# Designing a minibinder for pyocin activator protein PrtN

The target is pyocin activator protein PrtN from Variovorax paradoxus.

Target sequence: MTPSALDSSSFEALHMELREALEAKHGPLLGGRALVTSMGHNTSAGLRQAQKRGQVPVALFNLPNRRGYFALTSDVAAWLARARLTGAPASKKGQPIETS

Starting binder sequence: NKKKTAEEIRKEIREFVRENLENIRNGYRYFMRKAREAGSPEKAEEYRKQGREQVKRLLRAMIFIVKEMLKELEEAEKKEKQ

The predicted pose of the binder on its target:
Amino acid sequence: MTPSALDSSSFEALHMELREALEAKHGPLLGGRALVTSMGHNTSAGLRQAQKRGQVPVALFNLPNRRGYFALTSDVAAWLARARLTGAPASKKGQPIETS
Amino acid sequence: NKKKTAEEIRKEIREFVRENLENIRNGYRYFMRKAREAGSPEKAEEYRKQGREQVKRLLRAMIFIVKEMLKELEEAEKKEKQ
Repeated sequence: MTPSALDSSSFEALHMELREALEAKHGPLLGGRALVTSMGHNTSAGLRQAQKRGQVPVALFNLPNRRGYFALTSDVAAWLARARLTGAPASKKGQPIETS
Repeated sequence: NKKKTAEEIRKEIREFVRENLENIRNGYRYFMRKAREAGSPEKAEEYRKQGREQVKRLLRAMIFIVKEMLKELEEAEKKEKQ
């Protein structure tokens, strides 16, 4: 999924830490403002445009009768773990990662 | 108190599937672009693998939700035949 075999244990540990923190606060799905800010965007419209341009690094989906995009919290945590370990840029430089 | 009709549920299924297939396509495009921009064949392959794994997870989620919507549809169809 991510780094080479030599880096797999570091990724797995960080992924689990981030997943536990995010799931404790938001549960197994992220939506609404929590998703928008976790992906490094300021507005849902910004996230929507990035999704249409193929610029969102996490699989997003809709739910019946619910507005907006959702992501699995585990996928967001995995993306954040990869960004931290591989130096991959977040969507915006300097923007803090919020879990609320 | 108002229950959805069978026709309303069919419309919801069509819209849900259409929207989520587009989401799958857009999400995979990210990984395809990252693979093209990668500085090594190894990194390119890692991006393509990430894309395929995320597509699988999204498809599984979509299938689960559609199965639940189909149960609701079958119930509505039974009531409308009475």

Nothing here is measured in an assay: all structures and effects on binding are a model's predictions.

## Variant 1

Problem: What does Phe31His + Arg33Gln do in the binder's first helix?

Solution: The pair is predicted to be deleterious. It makes one ring more polar and removes a positive charge, and the two effects cannot be separated. Neither the variant nor the starting design docks convincingly, and the starting design remains the parent sequence.

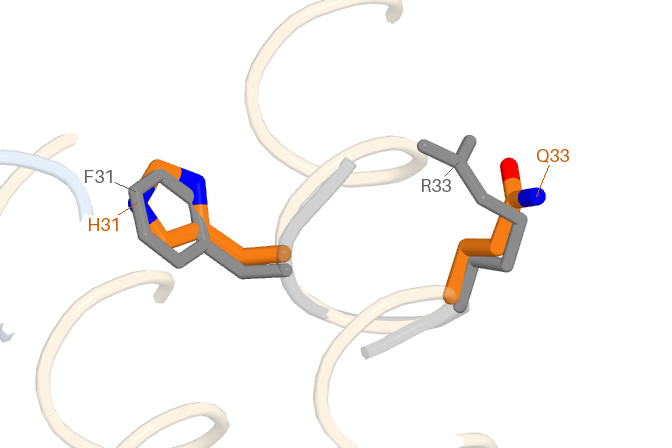
Phe31His + Arg33Gln, with the old binder overlaid on the new pose, old side chains gray and new ones orange; target residues, blue in close-ups, are too distant to draw. These views use one predicted model apiece and draw its polar contacts as dashes; the text goes by what most predictions agree on, which may be fewer bonds.

## Variant 2

Problem: How does the binder respond to Tyr30Arg in helix 1?

Solution: The modelled interaction gets weaker. A flexible, charged side chain replaces a flat aromatic one, but the binder's placement is too uncertain to identify a lost contact.

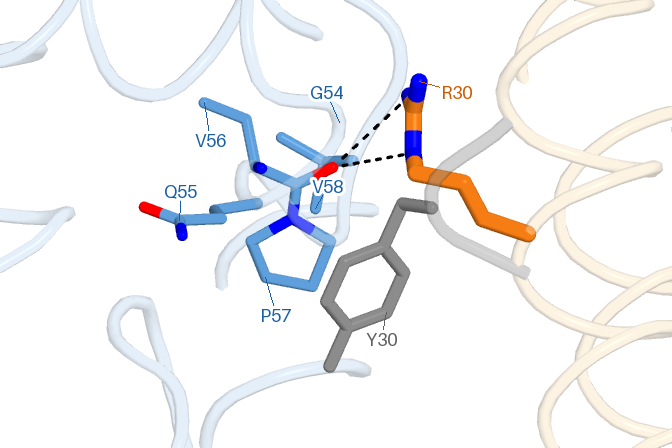
Tyr30Arg beside target residues Gly54 to Val58.

## Variant 3

Problem: What follows from Glu12Phe, early in helix 1?

Solution: The predicted effect is negative. Phenylalanine lacks glutamate's charge and hydrogen-bonding ability, though without a reliable pose the cause stays open.

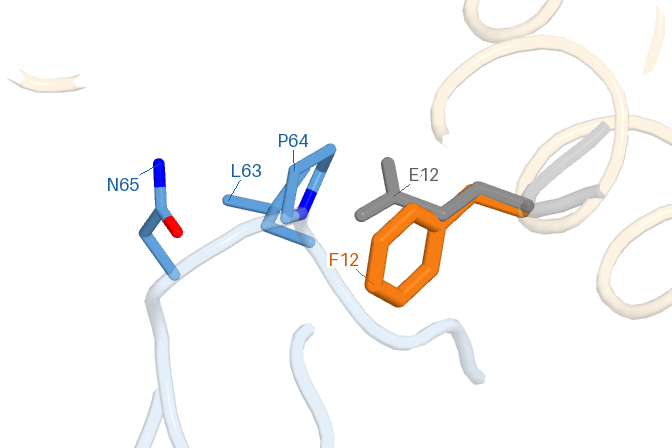
Glu12Phe near target Leu63, Pro64 and Asn65, with the old binder overlaid on the new pose.

## Variant 4

Problem: How does Gln50Tyr fare in the binder's second helix?

Solution: It is predicted to be deleterious. Exchanging an amide for a bulky phenol ring leaves the binder still without a settled position on the target.

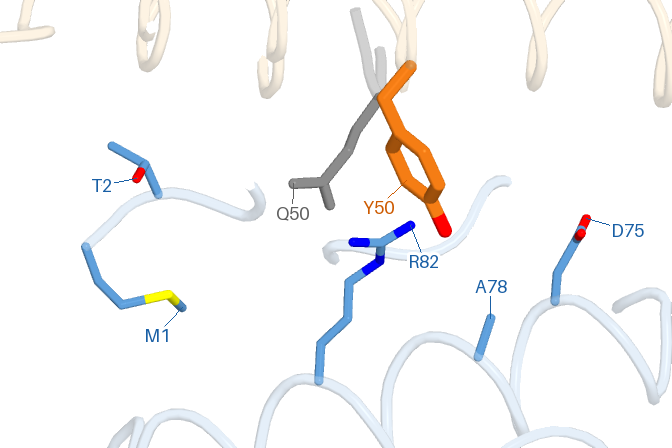
Gln50Tyr with target Met1, Thr2, Asp75, Ala78 and Arg82.

## Variant 5

Problem: What is the effect of Arg33Tyr in helix 1?

Solution: The modelled interaction weakens. Both this variant and variant 1 remove the binder's Arg33, which may mean its charge or reach is useful, although variant 1 carries a second edit and neither docks reliably.

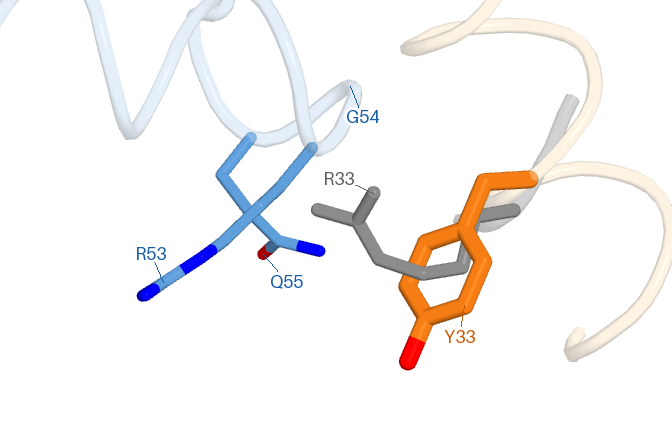
Arg33Tyr beside target Arg53, Gly54 and Gln55.

## Variant 6

Problem: What happens with Glu46Leu in helix 2?

Solution: The predicted effect is negative. Leucine generally suits a helix, so losing the charge may be what matters, but there are no dependable contacts to support this.

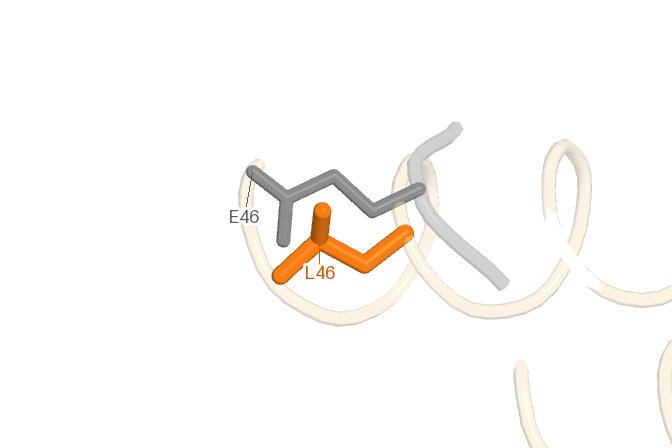
Glu46Leu, with the old binder overlaid on the new pose and no target residue in range.

## Variant 7

Problem: What comes of Phe16Trp + Arg29Tyr, both in helix 1?

Solution: Together they are predicted to be deleterious. The added aromatic bulk yields no well-defined complex, and neither edit can be blamed alone.

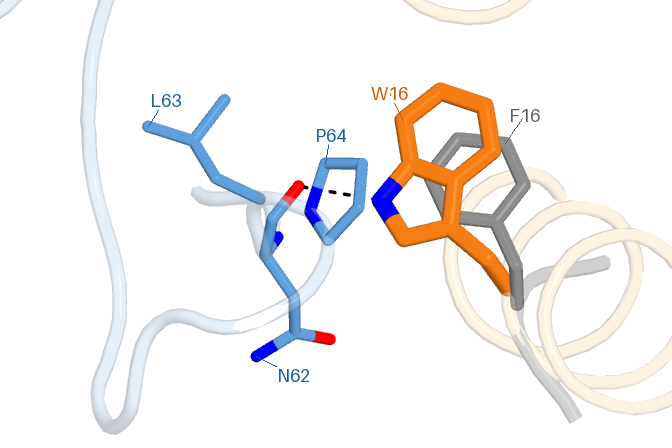
Phe16Trp beside target Asn62, Leu63 and Pro64.

## Variant 8

Problem: How does Arg57His in helix 2 compare with the parent sequence?

Solution: The modelled interaction gets weaker. Histidine is shorter than arginine and mostly uncharged, so it may be a poorer partner for an acidic group. The docking is too uncertain to confirm that.

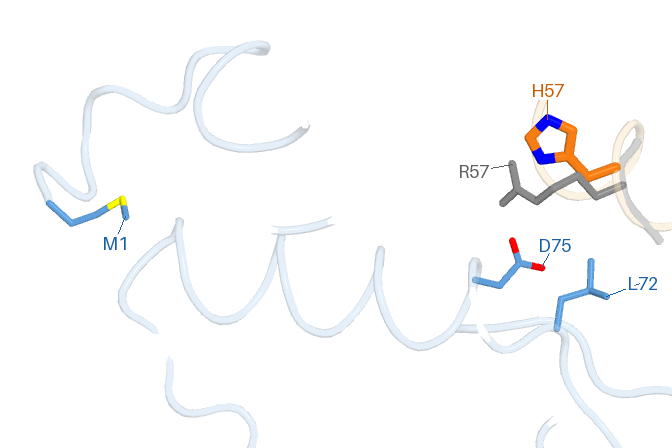
Arg57His with target Met1, Leu72 and Asp75.

## Variant 9

Problem: What does Tyr30Phe change in helix 1?

Solution: Its predicted effect is negative, and the pose stays unresolved. Since arginine also loses ground here, the position may prefer tyrosine's combination of ring and hydroxyl.

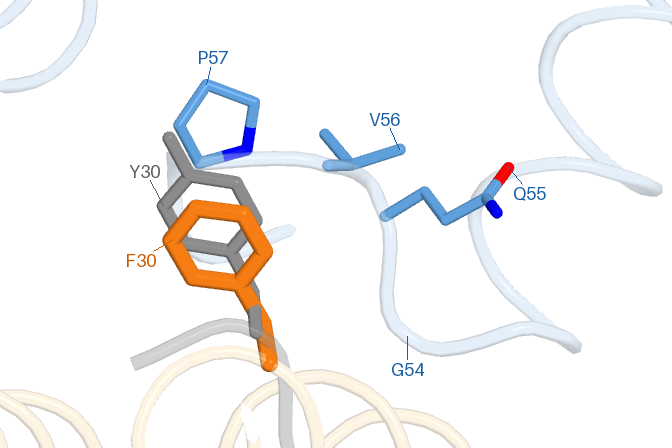
Tyr30Phe beside target residues Gly54 to Pro57.

## Variant 10

Problem: How does the charge reversal Arg29Asp play out in helix 1?

Solution: It is predicted to be deleterious. Aspartate is shorter and less suited to a helix, and like the tyrosine in variant 7 it gives up a positive charge. No trustworthy pose shows which difference counts.

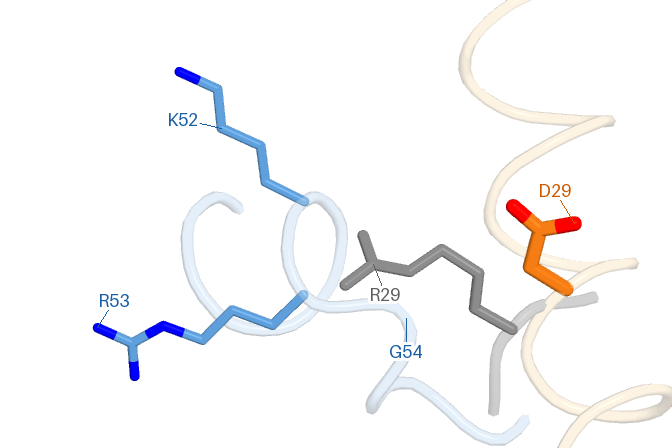
Arg29Asp with target Lys52, Arg53 and Gly54.

## Variant 11

Problem: What results from Asn26Ser in helix 1?

Solution: The modelled interaction weakens. Serine is still polar but has less reach, and neither design is placed firmly enough to compare contacts.

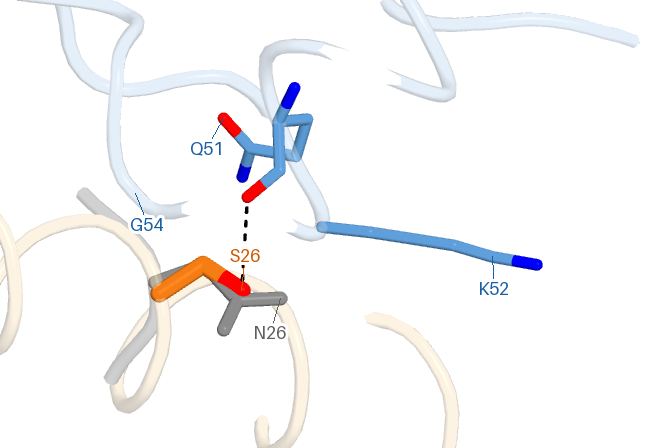
Asn26Ser with target Gln51, Lys52 and Gly54.

## Variant 12

Problem: How does Ala61Ile fare in helix 2?

Solution: It is predicted to be strongly beneficial. The binder now takes a well-defined pose, with its Ile61 resting against the target's Phe61 and Leu72. The larger, branched side chain probably covers a hydrophobic patch that alanine's methyl group cannot. This variant becomes the parent sequence.

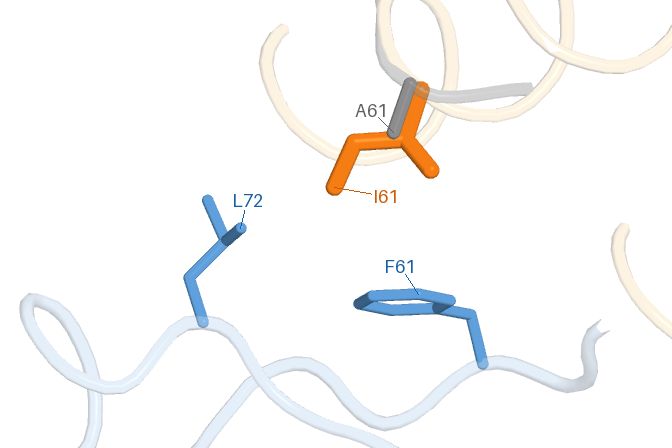
Binder edit Ala61Ile beside target Phe61 and Leu72.

## Variant 13

Problem: What does Asn26Ser in helix 1 do now that the binder carries Ile61?

Solution: The predicted effect is again negative. The binder's Asn26 lies against target Gln51 and Lys52. Serine touches Gln51 and hydrogen-bonds to its backbone but loses Lys52, suggesting that asparagine's greater reach matters. Asn26 stays.

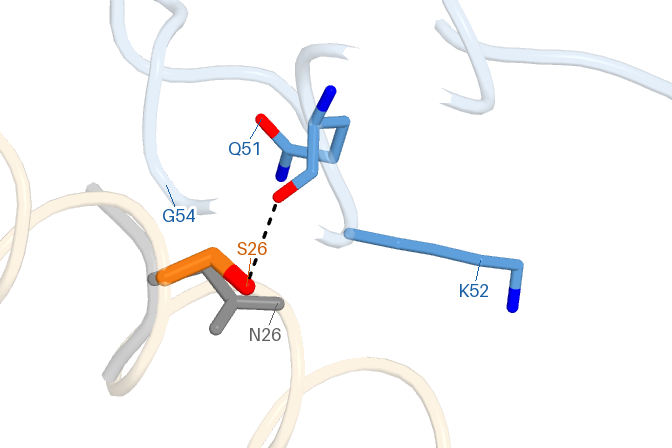
Asn26Ser shown with target Gln51, Lys52 and Gly54.

## Variant 14

Problem: What is the effect of Glu46Ser in helix 2?

Solution: The modelled interaction gets much weaker. Neither residue makes lasting contact with the target, so the interface does not explain the loss. As leucine is also unfavorable here, glutamate may support the binder's own fold or charge balance. Glu46 stays.

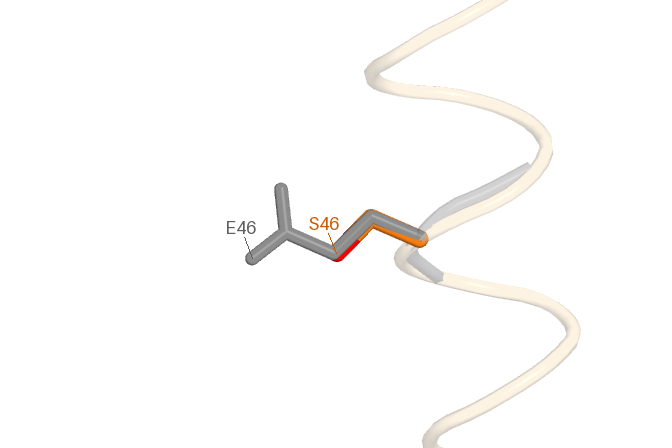
Glu46Ser, with the old binder overlaid on the new pose and no target residue nearby.

## Variant 15

Problem: How does the binder respond to Phe64Leu in helix 2?

Solution: The predicted effect is positive. Contacts offer no explanation, since neither side chain consistently touches the target. The smaller, helix-friendly leucine may fit better within the binder itself. Leu64 joins Ile61 in the parent sequence.

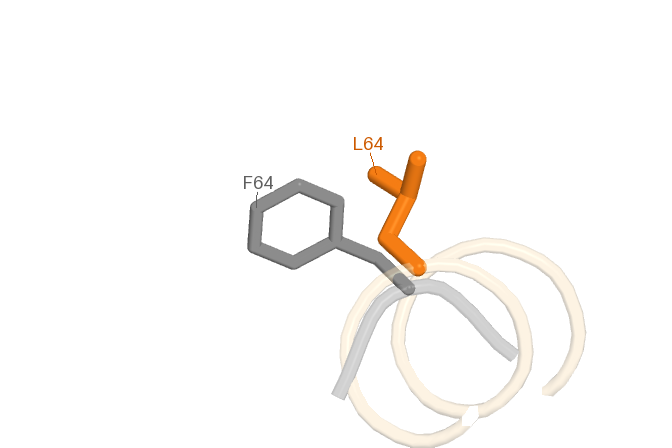
Phe64Leu, with no target residue close enough to draw.

## Variant 16

Problem: What happens with Leu58Asn in helix 2?

Solution: It is predicted to be strongly deleterious. The binder's Leu58 sits against target Ala59 and Phe61, and with asparagine the complex loses its defined pose. A polar amide probably suits this hydrophobic surface poorly, just one helical turn from the binder's Ile61. Leu58 stays.

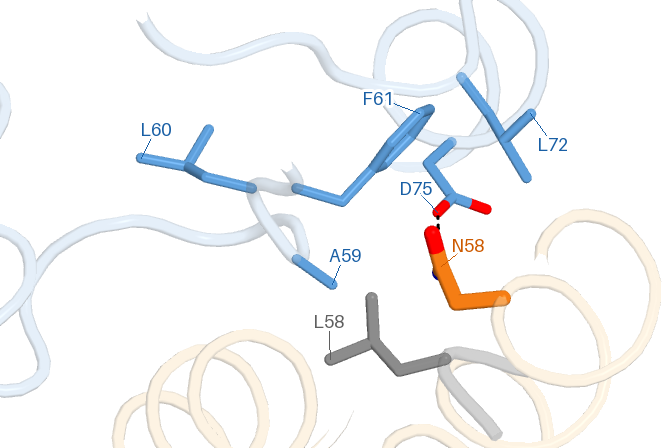
Leu58Asn with target Ala59, Leu60, Phe61, Leu72 and Asp75.

## Variant 17

Problem: What comes of Glu19Gln + Glu68Lys, in helices 1 and 2 respectively?

Solution: The modelled interaction gets stronger. Binder residue 19 leans on target Asn62 before and after, while residue 68 has no persistent target contact in either form. These unchanged contacts do not explain the gain. The more positive overall charge may contribute, but neither edit can be credited alone. Both enter the parent sequence.

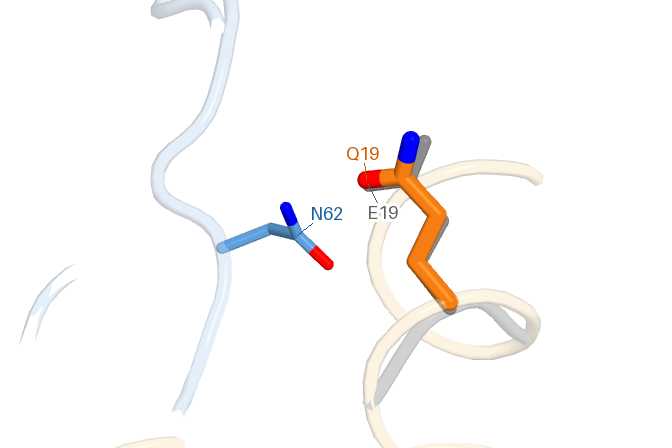
Glu19Gln beside target Asn62.

## The resulting design

The best design is variant 17, carrying Glu19Gln + Ala61Ile + Phe64Leu + Glu68Lys. Its modelled interaction is much stronger than the starting design's, and its interface is predicted with confidence.

Final binder sequence: NKKKTAEEIRKEIREFVRQNLENIRNGYRYFMRKAREAGSPEKAEEYRKQGREQVKRLLRIMILIVKKMLKELEEAEKKEKQ

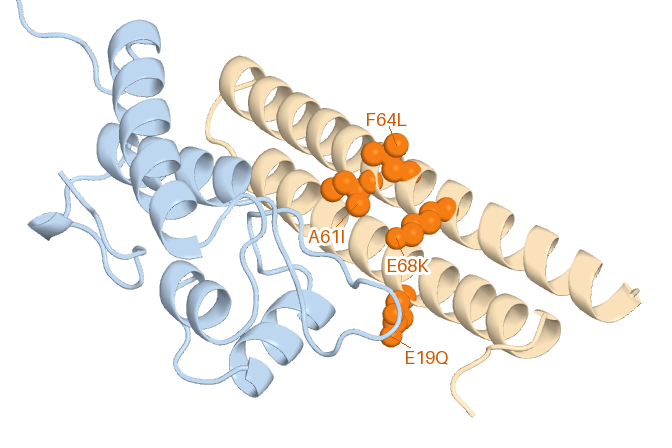
The whole final complex, with the target pale blue, the binder pale orange and side chains that differ from the start as orange spheres.

## What does this target want from a binder?

Above all, the predictions favor sizeable aliphatic side chains on binder helix 2, where Leu58 and Ile61 cover the target's loop residues Ala59, Phe61 and Leu72. Alongside them, binder Arg57 forms a salt bridge with target Asp75, and binder Gln54 hydrogen-bonds to the backbone of target Ala59. A second nonpolar contact brings binder Phe16, Ile65 and Met69 against target Pro64, with Phe16 also meeting target Leu63.

On helix 1, they favor polar side chains with enough reach to form hydrogen bonds. Binder Asn20, Asn26, Arg29 and Arg33 bond to the target backbone at Asn62, Gln51, Lys52 and Gly54 respectively. Binder Glu12 bonds to target Asn65, and binder Asn23 to target Gln51 and Asn62. Tyrosine is preferred at binder position 30, lying along target Gly54 to Pro57. The roles of binder positions 20, 23, 54, 65 and 69 rest on the modelled structure alone, as no variant alters them.

The predictions disfavor a polar residue such as asparagine at binder position 58, a small one at 61 or 26, and the tested replacements of Glu12, Tyr30, Gln50 and the interface arginines. Away from the interface, they favor keeping binder Glu46 and using leucine at 64, so a residue that makes no target contact is not necessarily free to change.